Shaping a nanobody against GemA

The starting design is a nanobody that sits against a mostly helical face of the GemA protein from Hyphomicrobiales, using its framework as well as its three binding loops, CDR1, CDR2 and CDR3. All structures and binding effects described here are computed predictions, not measurements.

The target sequence: MTPKQIALIKVAKRQLGLTDDQYRALLLWAGGVESAKDLDAAGFERVMGYLTRLGFKSDWSKRTFGNRPGMASPKQVDLIRDLWRDYSGADDDAALGRWLERSYGVSSLRFLDAPAAQKAITGLRAMTRRKVARTA

The starting nanobody: QVQLQESGGGLVQPGGSLRLSCAASGSTISSNFVGWYRQAPGKQREPVAISGSGLPPDYAEPVKGRFTISRDNAQNKVYLQMNSLKPEDTAVYYCWLYDDSTSRSSWGQGTQVTVSS

The two are predicted to dock like this:
């Protein structure tokens, strides 16, 4: 690994908001190493492919994360945030992340794939219907 | 100490399906990374699938669209559903767990999958 390749992975870790444990597990899974400096070429490609799928090097934004093949679309991301705000009363990404982790196994909306995003939309609509029914 | 026990391997014809299971003890899978690796004779162990710790599941390129990793947190088990199996999928499949609390990996002993007509 060159210093530029190591720096690129660390930038991706920061931009994607990966925890140290998420980052270490990815390095272990993709390359069998505990440090990015020890990745071989195949391991580097696997790590970068995964980070790219999560949105690294896309036209990144705080709100929609851009178009990322196989991941929640900008429209799905916007809709999930709107539905969460309607259900919870707040635009709180941390609370949404905790709900997503309990319900779909991802710690952030950024990490939600397209099929899970559709399930999350359906689930949030059902939760809102039940909440409205209780207060009617 | 974490122990992992794989099961569900066997002999299957090309195009067939198998579901591998991994029972974990000594750690919970709900808060940890879990995954599957495989090793064919004379080859290096290679990653197959990963799940957990708040990230979406991911797969090695040769198995994308055919294999699905899943978890049953109540039973503390990890699964690998393998569809459309090919002879090149023949390998010993290993369960893997990364324990966040100890920052250590654990491996199962492996289960043989053989795809042959």
């Amino acid at each position: 690994m060159t210093p530029k390749q190591i720096a690129l992975i660390k930038v991706a870790k920061r931009q994607l908001g990966l925890t140290d444990d998420q980052y270490r597990a990815l390095l272990l899974w993709a390359g069998g190493v505990e440090s990015a400096k020890d990745l071989d070429a195949a391991g580097f490609e696997r790590v970068m492919g995964y980070l790219t799928r999560l949105g690294f090097k896309s036209d990144w934004s705080k709100r929609t994360f851009g178009n990322r093949p196989g991941m929640a679309s900008p429209k799905q991301v916007d809709l999930i945030r709107d539905l969460w705000r309607d259900y919870s009363g707040a635009d709180d990404d941390a609370a949404l992340g905790r709900w997503l982790e309990r319900s779909y196994g991802v710690s952030s909306l950024r990490f939600l794939d397209a099929p899970a995003a559709q399930k999350a939309i359906t689930g949030l609509r059902a939760m809102t219907r039940r909440k409205v029914a209780r207060t009617a | 100490q974490v122990q992992l026990q794989e099961s569900g391997g066997g002999l299957v014809q090309p195009g067939g399906s198998l579901r591998l299971s991994c029972a974990a003890s000594g750690s919970t899978i709900s808060s940890n990374f879990v995954g599957w690796y495989r090793q064919a004779p004379g080859k290096q162990r290679e990653p197959v699938a990963i799940s957990g710790s708040g990230l979406p599941p991911d797969y090695a390129e040769p198995v994308k669209g055919r294999f699905t990793i899943s978890r049953d947190n109540a039973q503390n088990k990890v699964y690998l559903q393998m569809n459309s199996l090919k002879p090149e999928d023949t390998a010993v499949y290993y369960c893997w767990l990364y324990d966040d609390s100890t920052s250590r990996s654990s491996w199962g002993q492996g289960t043989q999958v053989t795809v042959s007509s």

Residues are numbered sequentially along each chain, not by an antibody scheme. The binder's Tyr37, Pro47, Ile50, Asp58 and Trp96 gather around target Trp29. CDR2 makes backbone hydrogen bonds to target Gln22, Tyr50, Arg53 and Ser107, while CDR1 and CDR3 cover the helix running from target Asp21 to Leu28. Every change is made in the binder and judged against the incumbent, the best design so far.

Does the design with leucine in place of Gly52 retain less affinity than the start? Yes, it is predicted to retain less. This CDR2 glycine has no steady contact with the target, and the leucine design cannot be placed with confidence, so contacts do not explain the loss. The starting design stays.

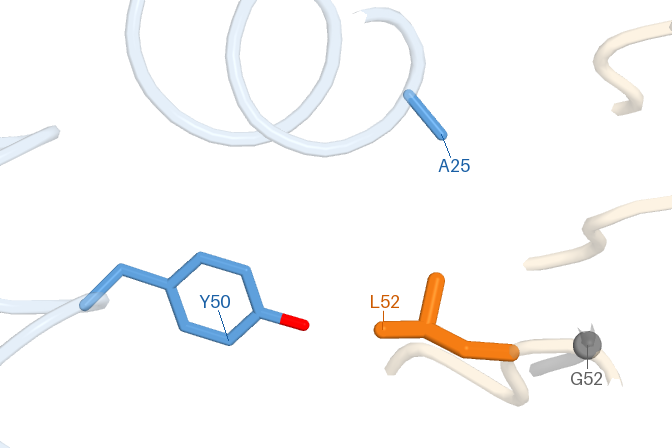
Leucine (orange) in place of Gly52 (gray), with target Ala25 and Tyr50 in blue. Each close-up shows one of several predicted models, with close polar atoms joined by dashes; the text follows the consensus of the predictions, so the two can differ.

Is binding impaired by isoleucine in place of Leu55? Yes, predicted binding is impaired. In CDR2, Leu55 rests against target Gln22, Tyr50 and Phe111. Isoleucine is just as hydrophobic but branches closer to the backbone, which suggests that shape matters here, although there is no reliable pose to check. Leucine stays.

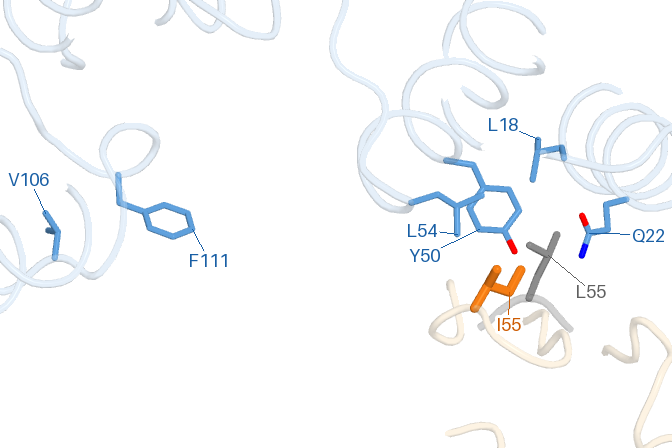
Isoleucine in place of Leu55, with target residues including Gln22, Tyr50 and Phe111.

Take leucine in place of Ser53 together with lysine in place of Gly54: better binder, worse binder, or equivalent? A worse binder, by prediction. The original CDR2 residues hydrogen-bond through their backbones, Ser53 to target Gln22 and Gly54 to target Ser107. Losing glycine's flexibility might disturb that arrangement, but the new pose is uncertain and neither change can be blamed alone. Both are dropped.

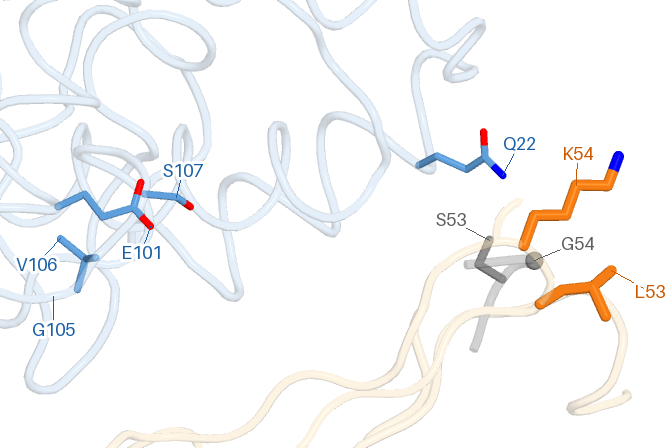
Leucine in place of Ser53 and lysine in place of Gly54, with target residues including Gln22, Glu101 and Ser107.

Is binding preserved, improved, or reduced with histidine in place of Phe33? Predicted binding is improved, and this design becomes the incumbent. Both rings lie against target Gln22 and Ala25 from CDR1. Elsewhere, binder Trp96 gains a contact with target Leu28, and binder Leu55 loses one with target Tyr50. A smaller, polar ring may better suit a spot beside the target's Asp21 and Gln22.

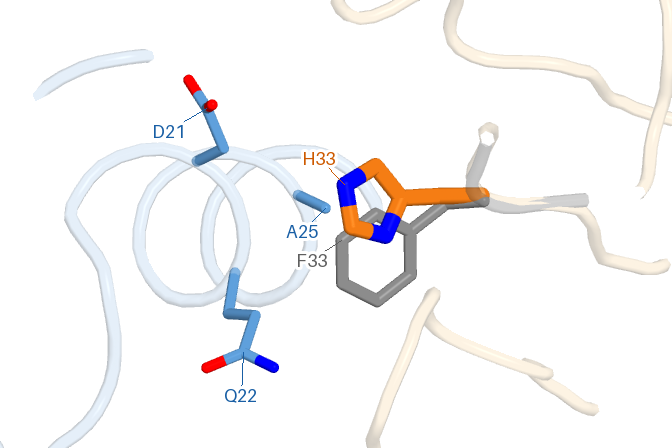
Histidine in place of Phe33, with target Asp21, Gln22 and Ala25.

Does the design with tyrosine in place of Pro56 retain less affinity than the incumbent? Yes, it is expected to retain far less. This CDR2 proline touches target Leu54 and makes a backbone hydrogen bond to target Tyr50. No dependable pose emerges with tyrosine, perhaps because proline's rigid ring holds the loop in shape. Proline is kept.

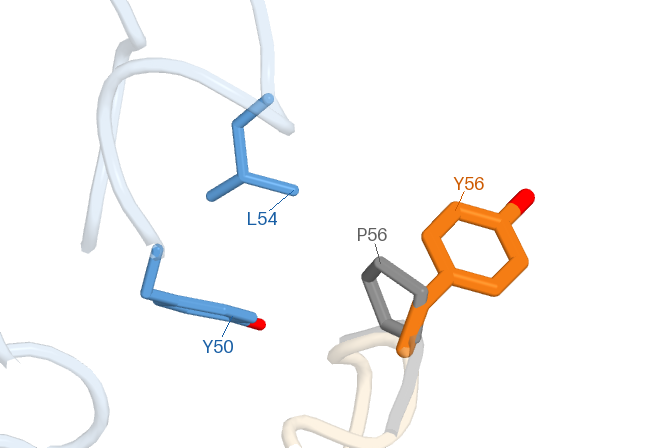
Tyrosine in place of Pro56, laid onto the earlier pose, with target Tyr50 and Leu54.

Is binding impaired by arginine in place of Ile50? Yes, modelled binding is severely impaired, and isoleucine stays. At the start of CDR2, Ile50 presses against target Trp29. The arginine design has no clear placement, but a long, charged side chain is plausibly a poor substitute in this hydrophobic cluster.

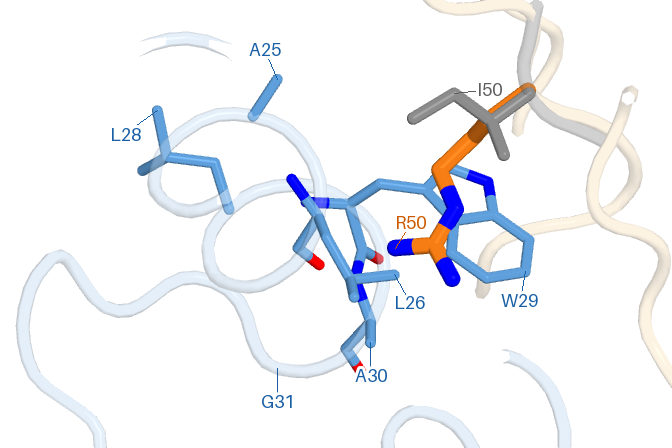
Arginine in place of Ile50, laid onto the earlier pose, with target residues including Ala25, Leu28 and Trp29.

Consider arginine in place of Asp58: better binder, worse binder, or equivalent? It is predicted to be a far worse binder. Asp58, in CDR2, contacts target Trp29 and Tyr50 and forms a salt bridge with target Arg53. Reversing the charge probably turns attraction into repulsion, though the resulting complex is too uncertain to show it. The incumbent stands.

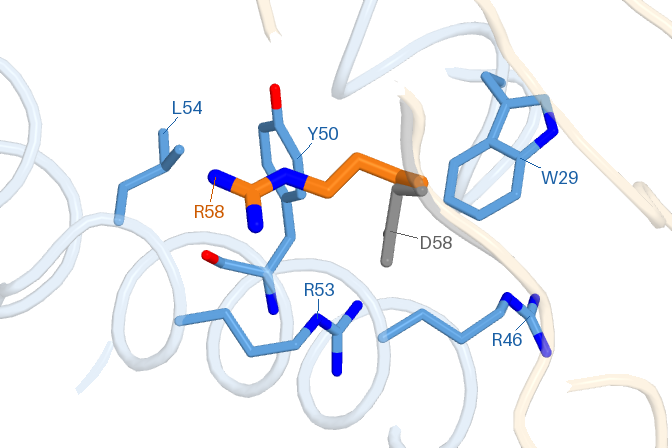
Arginine in place of Asp58, laid onto the earlier pose, with target residues including Trp29, Tyr50 and Arg53.

Is binding preserved, improved, or reduced with phenylalanine in place of Leu55? Computed binding is sharply reduced. In the incumbent, Leu55 leans on target Gln22, whereas the phenylalanine design finds no convincing fit. As with isoleucine, being hydrophobic does not seem to be enough, and leucine remains.

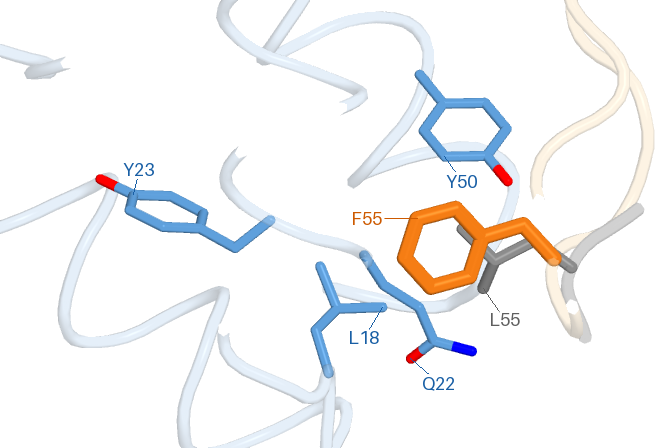
Phenylalanine in place of Leu55, laid onto the earlier pose, with target Leu18, Gln22, Tyr23 and Tyr50.

Does the design with arginine in place of Leu55 and asparagine in place of Asp100 retain less affinity than the incumbent? Yes, far less is predicted. Asparagine removes a CDR3 negative charge lying close to target Asp21, while arginine puts a charge where leucine meets target Gln22. The other losses at position 55 cast suspicion on arginine, but the pose is unresolved and the effects cannot be separated. Neither change is kept.

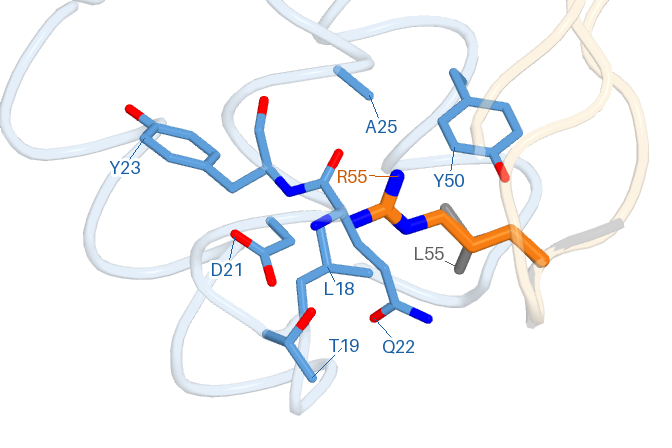
Arginine in place of Leu55, laid onto the earlier pose, with target residues including Leu18, Gln22 and Tyr50.

Is binding impaired by phenylalanine in place of Pro56? Yes, it is predicted to be greatly impaired. Proline's contacts with target Tyr50 and Leu54 give way to an ill-defined complex. Phenylalanine lacks tyrosine's hydroxyl, so that group is unlikely to explain the earlier loss. Proline stays.

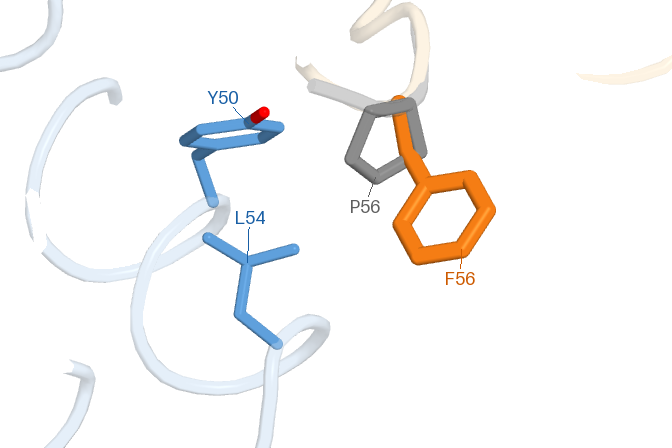
Phenylalanine in place of Pro56, laid onto the earlier pose, with target Tyr50 and Leu54.

Weigh aspartate in place of Pro56: better binder, worse binder, or equivalent? A far worse binder is expected, again without a trustworthy pose, and the incumbent holds. A small, charged residue fares poorly just as the large aromatics do, suggesting that the common problem is losing proline, with its backbone constraint and its fit against target Leu54.

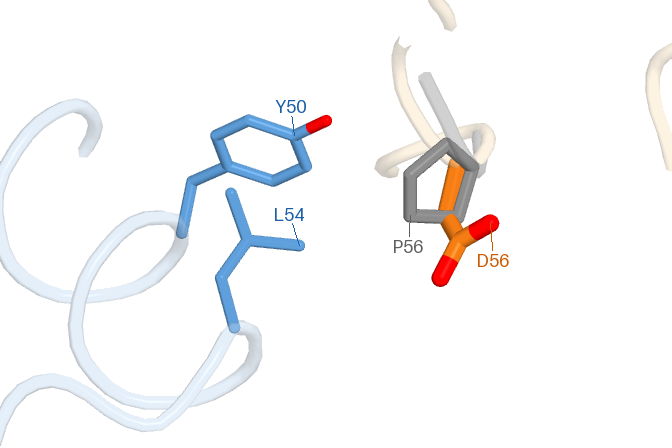
Aspartate in place of Pro56, laid onto the earlier pose, with target Tyr50 and Leu54.

Is binding preserved, improved, or reduced when the present incumbent takes leucine in place of Gly52? Modelled binding is improved, and this becomes the new incumbent. Where glycine makes no lasting contact, leucine reaches target Ala25, Leu26 and Tyr50, apparently filling a hydrophobic gap, although binder Trp96 loses touch with target Leu28. The same change hurts the starting design, which differs only at binder position 33. The contacts do not say why, but a change's value can evidently depend on its background.

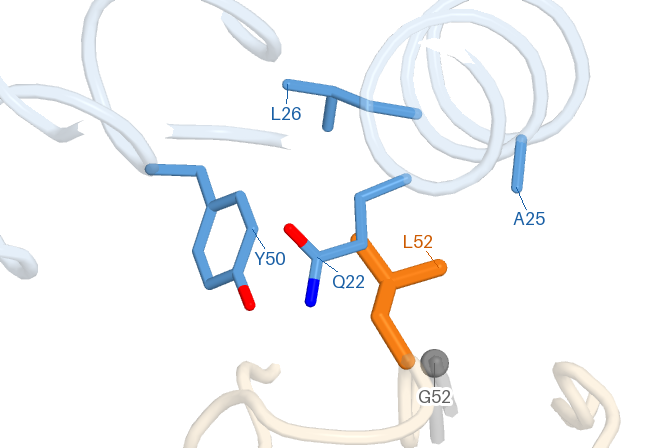
Leucine in place of Gly52, with target Gln22, Ala25, Leu26 and Tyr50.

Does the design with tryptophan in place of Leu52 retain less affinity than the incumbent? Yes, its predicted affinity is far lower, so leucine stays. Tryptophan keeps the contacts with target Ala25, Leu26 and Tyr50, reaches target Trp29 and adds a hydrogen bond to target Tyr50. Those gains do not explain the loss; the large ring may crowd a space that suits leucine.

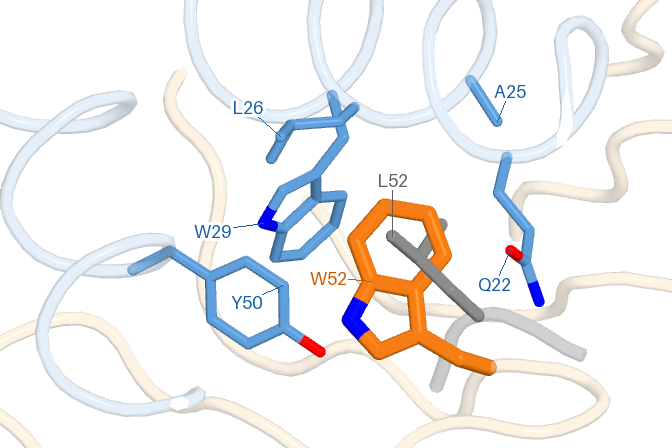
Tryptophan in place of Leu52, with target residues including Ala25, Leu26, Trp29 and Tyr50.

Is binding impaired by threonine in place of both Ser53 and Asp100? Not at all; predicted binding is greatly enhanced, and both changes join the incumbent. Thr53 keeps the backbone hydrogen bond to target Gln22. Thr100 still touches target Asp21, but no longer sets one negative charge beside another. Binder Glu61 also gains a salt bridge with target Arg53, while binder Leu52 loses contact with target Leu26. Relief of repulsion is a plausible reason, but neither threonine is tried alone, so the credit belongs to the pair.

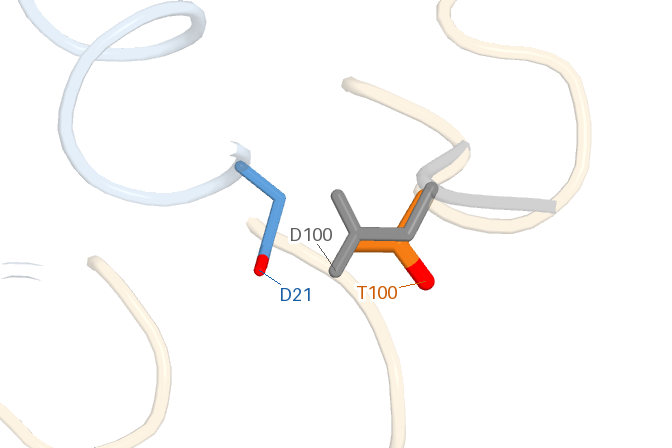
Threonine in place of Asp100, with the old binder laid onto the new pose and target Asp21 drawn.

Evaluate isoleucine in place of Tyr98: better binder, worse binder, or equivalent? A worse binder, by prediction. In CDR3, tyrosine spans target Asp21, Ala25 and Leu28, and isoleucine no longer reaches the aspartate. Binder Trp96 also loses target Ala25, though binder Leu52 regains target Leu26. The broad ring seems to cover this helix better, and it is kept.

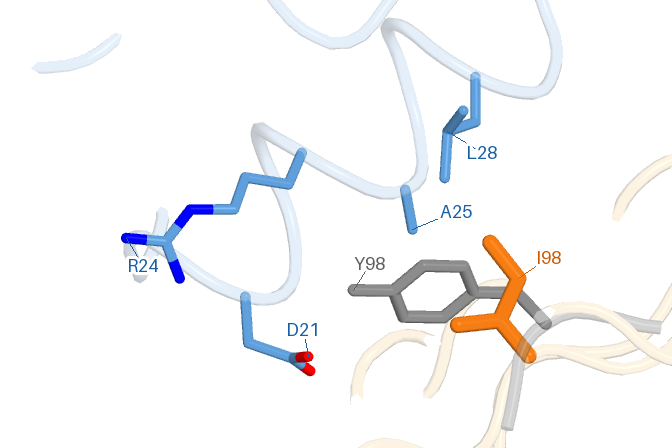
Isoleucine in place of Tyr98, with target Asp21, Arg24, Ala25 and Leu28.

Is binding preserved, improved, or reduced with phenylalanine in place of Thr53 and leucine in place of Asp58? Predicted binding is roughly preserved, and the incumbent stays. Phe53 keeps the backbone bond to target Gln22. Leu58 gives up the salt bridge with target Arg53 but touches target Leu54 as well as Tyr50. Binder Trp36 and Tyr59 gain backbone bonds to target Trp29 and Arg53 respectively, and binder Trp96 reaches target Leu28. In exchange, binder Leu52 and Pro56 lose their links to target Tyr50, and binder Pro47 leaves target Arg46. Gains and losses appear to cancel, so the Asp58 salt bridge seems replaceable, at least in this pairing.

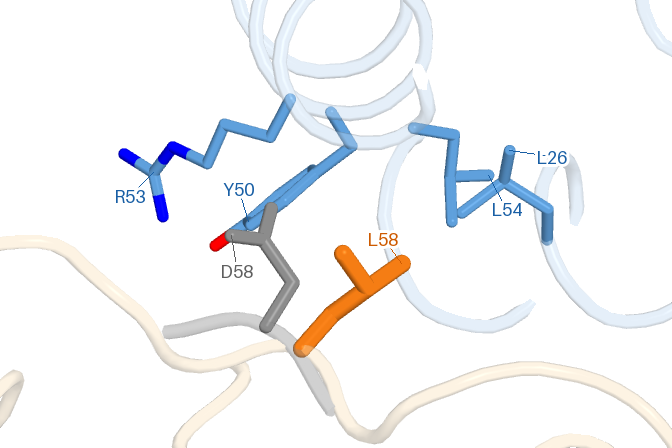
Leucine in place of Asp58, with target Leu26, Tyr50, Arg53 and Leu54.

The best design overall carries histidine in place of Phe33, leucine in place of Gly52, and threonine in place of both Ser53 and Asp100. It is predicted to bind far better than the start, with a confidently modelled interface.

Its sequence: QVQLQESGGGLVQPGGSLRLSCAASGSTISSNHVGWYRQAPGKQREPVAISLTGLPPDYAEPVKGRFTISRDNAQNKVYLQMNSLKPEDTAVYYCWLYDTSTSRSSWGQGTQVTVSS

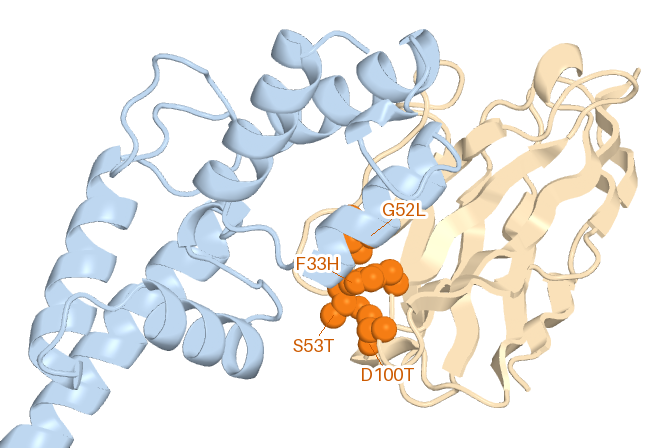
The whole final complex, with the target in pale blue, the binder in pale orange and the side chains that differ from the start as orange spheres.

What does GemA want from a binder? The predictions favor hydrophobic and aromatic cover around target Trp29, supplied by binder Tyr37, Pro47, Ile50 and Trp96, though only Ile50 among these is probed. In CDR2 they favor leucine at 55, proline at 56 and, with His33 present, leucine at 52, along with backbone bonds from 53 and 54. Near target Asp21 and Gln22, they favor the binder's polar His33, its broad Tyr98 and the paired threonines at 53 and 100. Target Arg53 is met by binder Asp58 and Glu61, although leucine at 58 is tolerated alongside phenylalanine at 53.

The predictions argue against arginine at binder positions 50 or 58, tryptophan's bulk at 52, isoleucine at 98, leucine and lysine together at 53 and 54, and every replacement tried for Leu55 or Pro56. They favor side chains whose size and charge suit the site over those that simply touch more of it.